Q: The target is a response regulatory domain-containing protein, with this sequence: MSTGNAATLTGSRLPLKVLLIEDSAVIRESLSEALGSTGMLEVTGVAETADDAVRTLENDSFDAVIVDIQLRRGSGMDVLSYLHSKGMLEKLMAIVLTNYALATYRKRCQQLGVQHFFDKSLEFDRVIEVLDEFATGRQA

The binder is a nanobody, numbered sequentially along its chain, and starts as: EVQLVESGGGLVQPGRSLTLSCAASGFTSTFDNMGWYRQAPGKQRELVAAINDRGLYYADSVKGRFTISRDNAKNSIYLQMNSLRPEDTALYYCAAWKDFLSGRYWGQGTQVTVSS

The predicted pose of the binder on its target:
Amino acid sequence: MSTGNAATLTGSRLPLKVLLIEDSAVIRESLSEALGSTGMLEVTGVAETADDAVRTLENDSFDAVIVDIQLRRGSGMDVLSYLHSKGMLEKLMAIVLTNYALATYRKRCQQLGVQHFFDKSLEFDRVIEVLDEFATGRQA
Amino acid sequence: EVQLVESGGGLVQPGRSLTLSCAASGFTSTFDNMGWYRQAPGKQRELVAAINDRGLYYADSVKGRFTISRDNAKNSIYLQMNSLRPEDTALYYCAAWKDFLSGRYWGQGTQVTVSS
Repeated sequence: MSTGNAATLTGSRLPLKVLLIEDSAVIRESLSEALGSTGMLEVTGVAETADDAVRTLENDSFDAVIVDIQLRRGSGMDVLSYLHSKGMLEKLMAIVLTNYALATYRKRCQQLGVQHFFDKSLEFDRVIEVLDEFATGRQA
Repeated sequence: EVQLVESGGGLVQPGRSLTLSCAASGFTSTFDNMGWYRQAPGKQRELVAAINDRGLYYADSVKGRFTISRDNAKNSIYLQMNSLRPEDTALYYCAAWKDFLSGRYWGQGTQVTVSS
């Protein structure tokens, strides 16, 4: 949450908090490094299963969440359904980043109100761009 | 052995068009992702366009001007480059990969020079 005053500040003194729901350590490491590069974002939580992700969301607050559909156990779709059921998709930014970027999942995510769905193999950098813009927009 | 062979580069005037081709051999069923990178003098190699069986990607600098396509029967990808600008001058590389963070198999590159 930004603690800065209105438009006279150029950035948040506190980074926006990101929950990363991803079972690959290599991908988590790459995303954490890329997202942290500007100082405006920080990966403050990780989860490798759908159940762990829901438990984390129940106990902590985040400004954004990055969700892979295929997890070590469970599906990112279950996490998105949870967020939808709690009205959280209107309050935090949810981004799907997955190797399972199939049309059926895109349609299902759209129906839940998820507006950011990216193919992990082709669109990895889009996640960084969207979150950087989101963090910058909090200053506006 | 994996081989990617580019062709179609050359010298063209600004505003003109050029089509690059890349033929893949030696691994044709192993990689889902193929694309075009470019490297201008003194710059890092950047992804320009990519394709897999789920969709397409274009860098913002080429969106609307460049079109990537794939011919699975020939194990080939193509880059149609329209409305070329001097800023598009670069060595263009074909690449194939399994996922974003894995290594790339690279072609030798083909030079595109856009000069007024």

A: All structures and binding changes here are computational predictions, not observations.

Q: What does isoleucine in place of the binder's Arg54, in CDR2, do?

A: This mutant is expected to be a weaker binder than the start. Arg54 forms a salt bridge with target Asp119 and rests against target Leu102. Isoleucine cannot pair with an acid, which may explain the loss, though the mutant has no reliable pose.

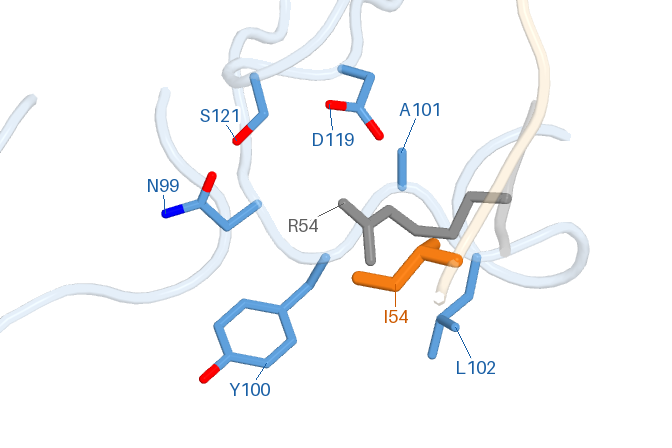
Isoleucine in place of Arg54, with the old side chain gray, the new one orange and target residues, including Leu102 and Asp119, blue. Each close-up shows one of several predicted models, with close polar atoms joined by dashes; some don't hold up in repeat predictions, and the text doesn't count them.

Q: And leucine in place of neighbouring Gly55?

A: It comes out behind in the prediction. Gly55 only grazes target Leu122, and leucine's contacts are uncertain. A bulky, nonpolar group may fit poorly here.

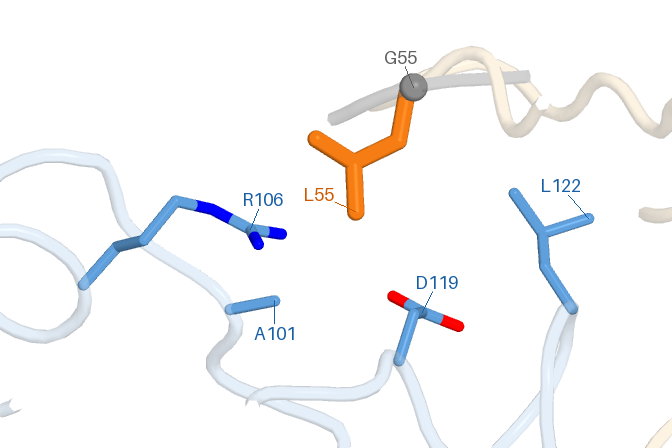
Leucine in place of Gly55, with target Arg106, Asp119 and Leu122.

Q: How about glutamine in place of Arg54?

A: A weaker binder is expected. Glutamine is polar but neutral, so it cannot keep the salt bridge to target Asp119. Whether it makes other contacts is unresolved.

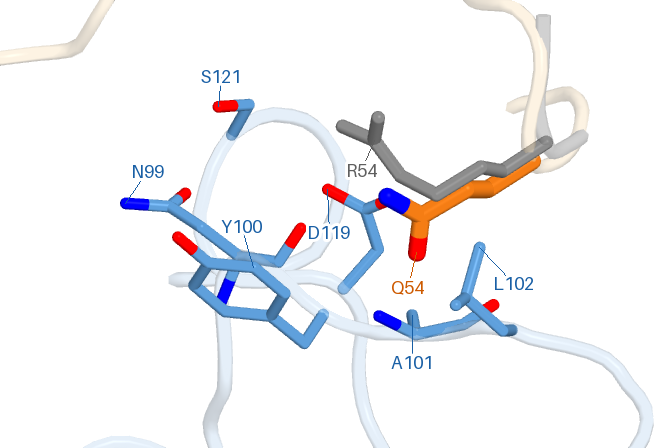
Glutamine in place of Arg54, laid onto the earlier pose, with target Leu102 and Asp119.

Q: What about tryptophan in place of Ile51, also in CDR2?

A: The prediction puts it behind the start. Ile51 hardly reaches target Leu122, and the mutant cannot be placed reliably, so the contacts don't explain this result.

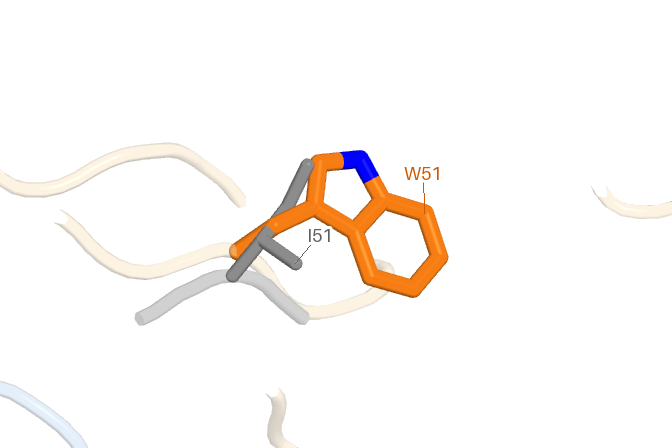
Tryptophan in place of Ile51, with no target residue close enough to draw.

Q: And glutamate in place of Arg54?

A: That is also expected to bind more weakly, so the start remains the current lead. No dependable pose emerges, but reversing the charge plausibly turns attraction to target Asp119 into repulsion.

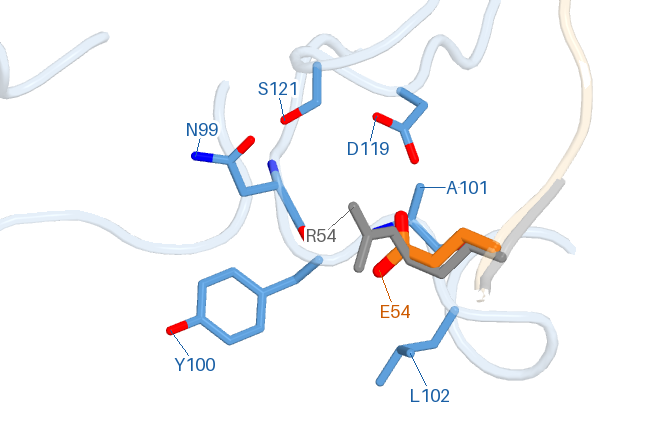
Glutamate in place of Arg54, laid onto the earlier pose, with target Leu102 and Asp119.

Q: In CDR3, what happens with tryptophan in place of Phe100?

A: This mutant comes out ahead in the prediction and becomes the current lead. Phenylalanine lies against target Phe124 alone, whereas tryptophan also reaches target Ser121, Leu122 and Asp125. Its larger ring system probably helps by covering more of this surface, where a loop meets a helix.

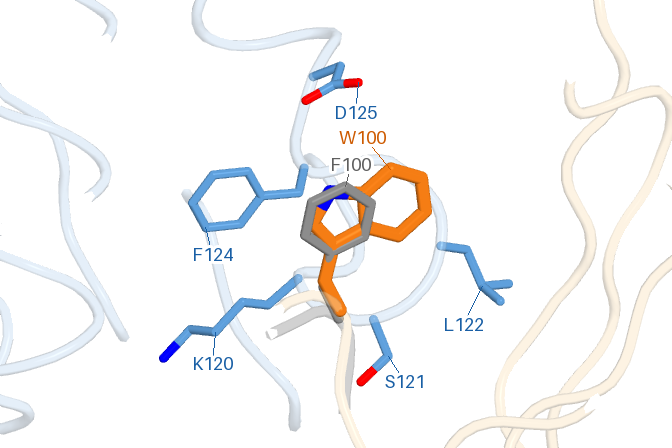
Tryptophan in place of Phe100, with target Ser121, Leu122, Phe124 and Asp125.

Q: What does valine in place of Arg54 do?

A: It is expected to be a far weaker binder than the current lead. There, Arg54 pairs with target Asp119, touches target Asn99 and Leu102, and hydrogen-bonds to the Asn99 backbone. Valine's position is uncertain, but its short hydrocarbon side chain can supply neither polar interaction.

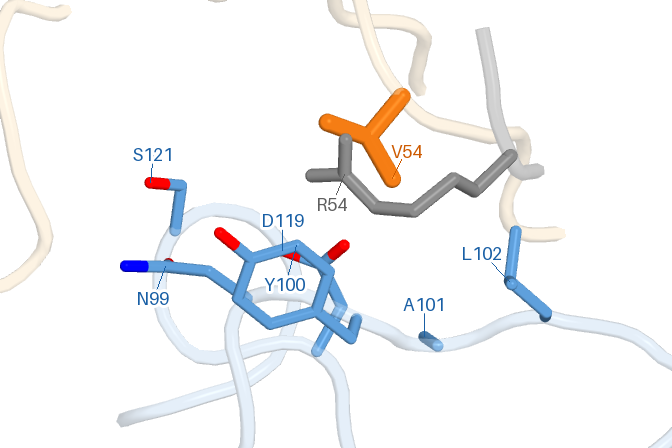
Valine in place of Arg54, with target Asn99, Leu102 and Asp119.

Q: And tyrosine in place of Leu101, in CDR3?

A: It falls far behind in the prediction. Leu101 sits against Val26, Ile27 and Ser30 on a target helix. A longer, rigid ring may suit that patch less well, although there is no trustworthy pose to show it.

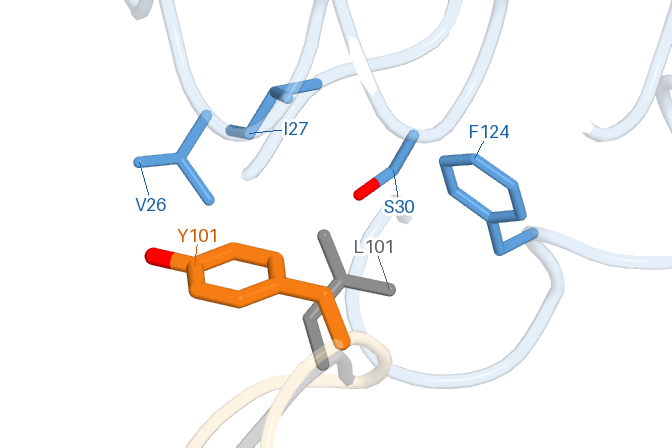
Tyrosine in place of Leu101, with target Val26, Ile27 and Ser30.

Q: How does serine in place of Gly55 fare?

A: A stronger binder is expected, and the edit joins Trp100 in the current lead. Where glycine merely brushes target Leu122, serine nestles against target Asp119 and hydrogen-bonds to both it and target Arg106. A small hydroxyl can donate and accept hydrogen bonds, which likely suits this charged pair better than leucine does.

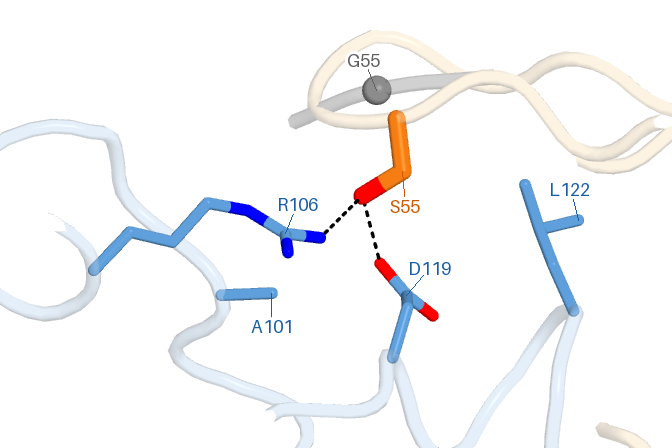
Serine in place of Gly55, with target Arg106 and Asp119.

Q: What about threonine in place of Arg54?

A: This one comes out behind the current lead in the prediction. Threonine hydrogen-bonds to target Asp119, but gives up the salt bridge, the bond to the target's Asn99 backbone and the contact with target Leu102. In this design, the new bond apparently does not make up the difference.

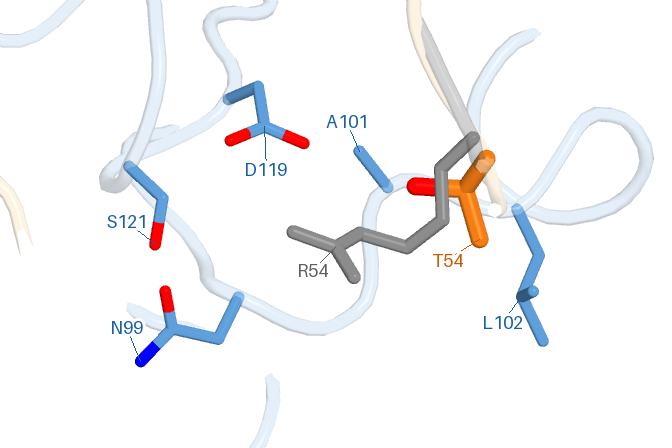
Threonine in place of Arg54, with target Asn99, Leu102 and Asp119.

Q: With Ser55 present, what does tyrosine in place of Leu101 do?

A: It is expected to be a weaker binder, so leucine stays. Both side chains contact target Ile27, Ser30 and Phe124, which leaves the difference unexplained.

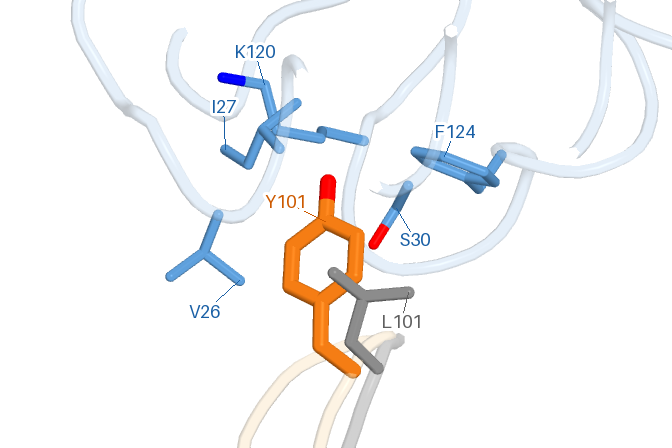
Tyrosine in place of Leu101, with target Ile27, Ser30 and Phe124.

Q: And glycine in place of Trp100?

A: The prediction puts it far behind. The mutant's pose is uncertain, but glycine has no side chain to cover target Ser121, Leu122, Phe124 and Asp125 as tryptophan does. It may also loosen CDR3.

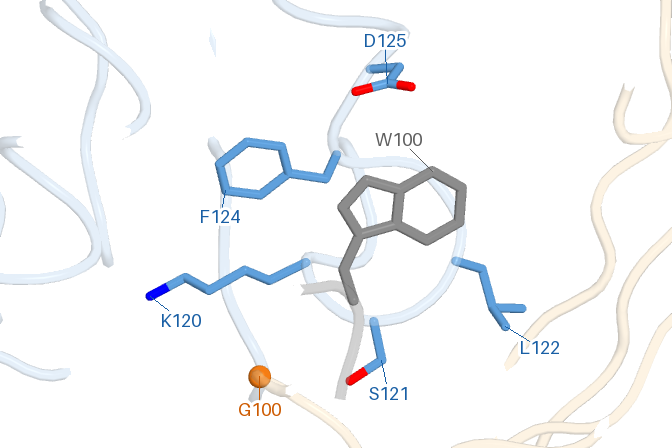
Glycine in place of Trp100, laid onto the earlier pose, with target Leu122 and Phe124.

Q: What happens with valine in place of Leu56, in CDR2?

A: It comes out about level in the prediction, and the current lead keeps leucine. Leu56 only skims target Leu122 and Glu123, and valine skims just Leu122, so neither seems to contribute much.

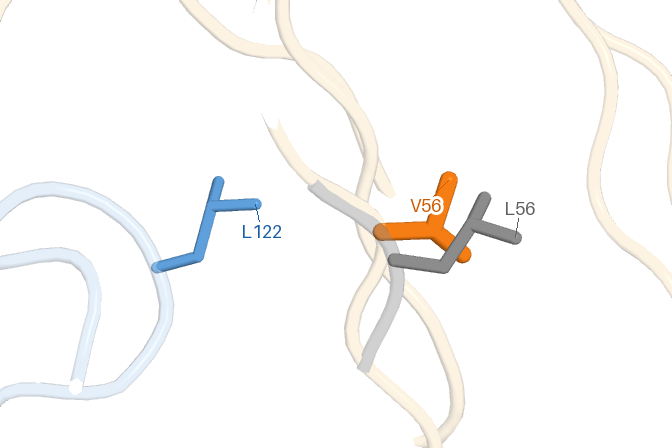
Valine in place of Leu56, with target Leu122.

Q: In CDR1, how about leucine in place of Asn33?

A: A far weaker binder is expected. Asn33 lies against target Leu122, which might seem a good partner for another leucine. With no reliable pose for the mutant, the contacts don't account for the drop.

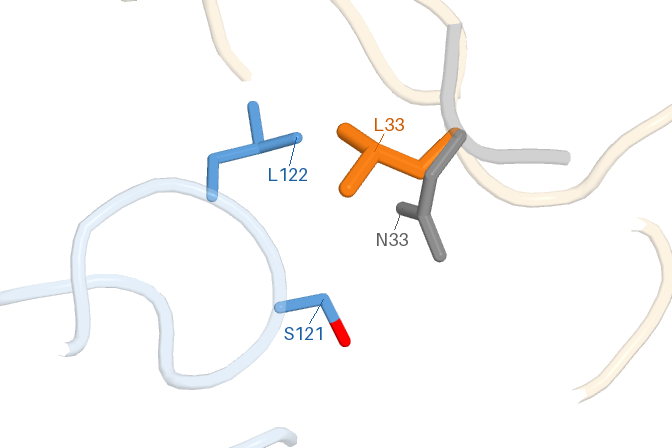
Leucine in place of Asn33, laid onto the earlier pose, with target Ser121 and Leu122.

Q: And arginine in place of Tyr57, in CDR2?

A: It comes out ahead in the prediction and enters the current lead alongside Ser55 and Trp100. Tyrosine rests against target Glu123. Arginine keeps that contact, adds target Leu122 and Arg126, hydrogen-bonds to the Leu122 backbone and forms a salt bridge with target Asp125. These gains seem to outweigh any repulsion from the nearby positive charge of Arg126.

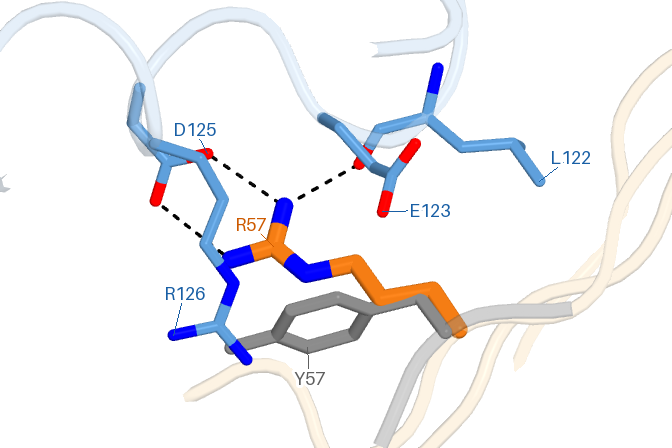
Arginine in place of Tyr57, with target Leu122, Glu123, Asp125 and Arg126.

Q: What does lysine in place of Ser55 do?

A: That mutant is expected to bind far more weakly. It loses the hydroxyl that links target Arg106 and Asp119. Lysine's placement is unclear, but its length could crowd the site and its charge could repel Arg106.

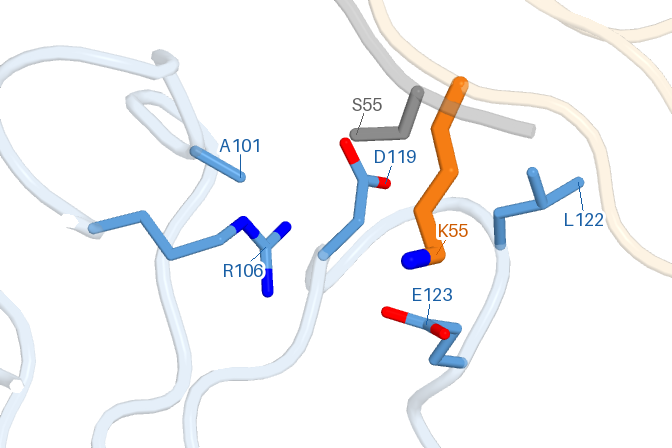
Lysine in place of Ser55, with target Arg106 and Asp119.

Q: With Arg57 present, what about threonine in place of Arg54?

A: The prediction has it about even with the current lead, which keeps Arg54. Arginine pairs with target Asp119, bonds to the target's Asn99 backbone and touches target Ala101 and Leu102, while threonine only hydrogen-bonds to Asp119. Much the same exchange comes out behind without Arg57, and the contacts don't explain why it is tolerated here.

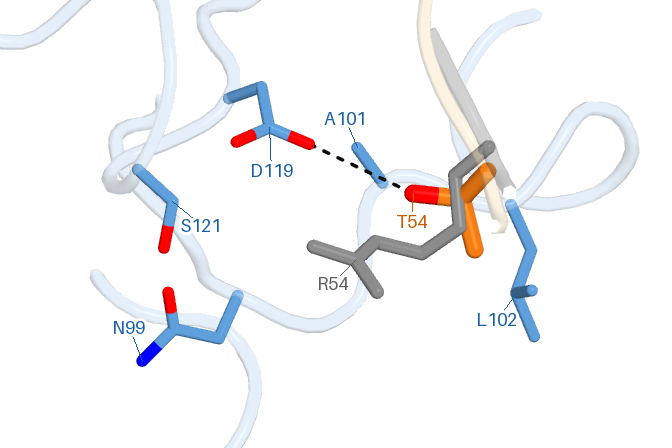
Threonine in place of Arg54, with target Asn99, Ala101, Leu102 and Asp119.

Q: Which design comes out best overall?

A: The one with Ser55, Arg57 and Trp100, which is expected to be a far stronger binder than the start and has a confidently modelled interface. Its sequence is: EVQLVESGGGLVQPGRSLTLSCAASGFTSTFDNMGWYRQAPGKQRELVAAINDRSLRYADSVKGRFTISRDNAKNSIYLQMNSLRPEDTALYYCAAWKDWLSGRYWGQGTQVTVSS

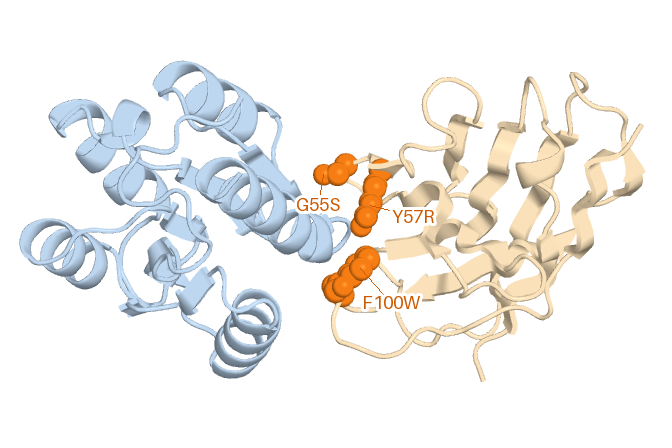
The whole complex, with the target pale blue, the binder pale orange and the binder's Ser55, Arg57 and Trp100 side chains as orange spheres.

Q: So what does this target want from a binder?

A: The predictions favor a binder that grips the target from Asp119 to Arg126. Target Asp119 takes polar partners from CDR2: hydrogen bonds from Asn52 and Ser55, and a salt bridge from Arg54. Binder position 55 does best with a small hydroxyl side chain that also reaches target Arg106. At position 54, arginine is the most dependable choice, with threonine matching it only once Arg57 is present.

Further along, the binder's Asn33, Ala50 and Asn52 lie against target Leu122, and its Trp97 bonds to the backbone of target Ser121. The predictions prefer a large aromatic at binder position 100 and leucine at 101, both against target Phe124. They also favor a long, positive side chain at 57 to pair with target Asp125, while the binder's framework Asp60 pairs with target Arg126.

On the binder, they disfavor isoleucine, valine, glutamine or glutamate at 54, bulky leucine or lysine at 55, glycine at 100, tyrosine at 101, leucine at 33 and tryptophan at 51.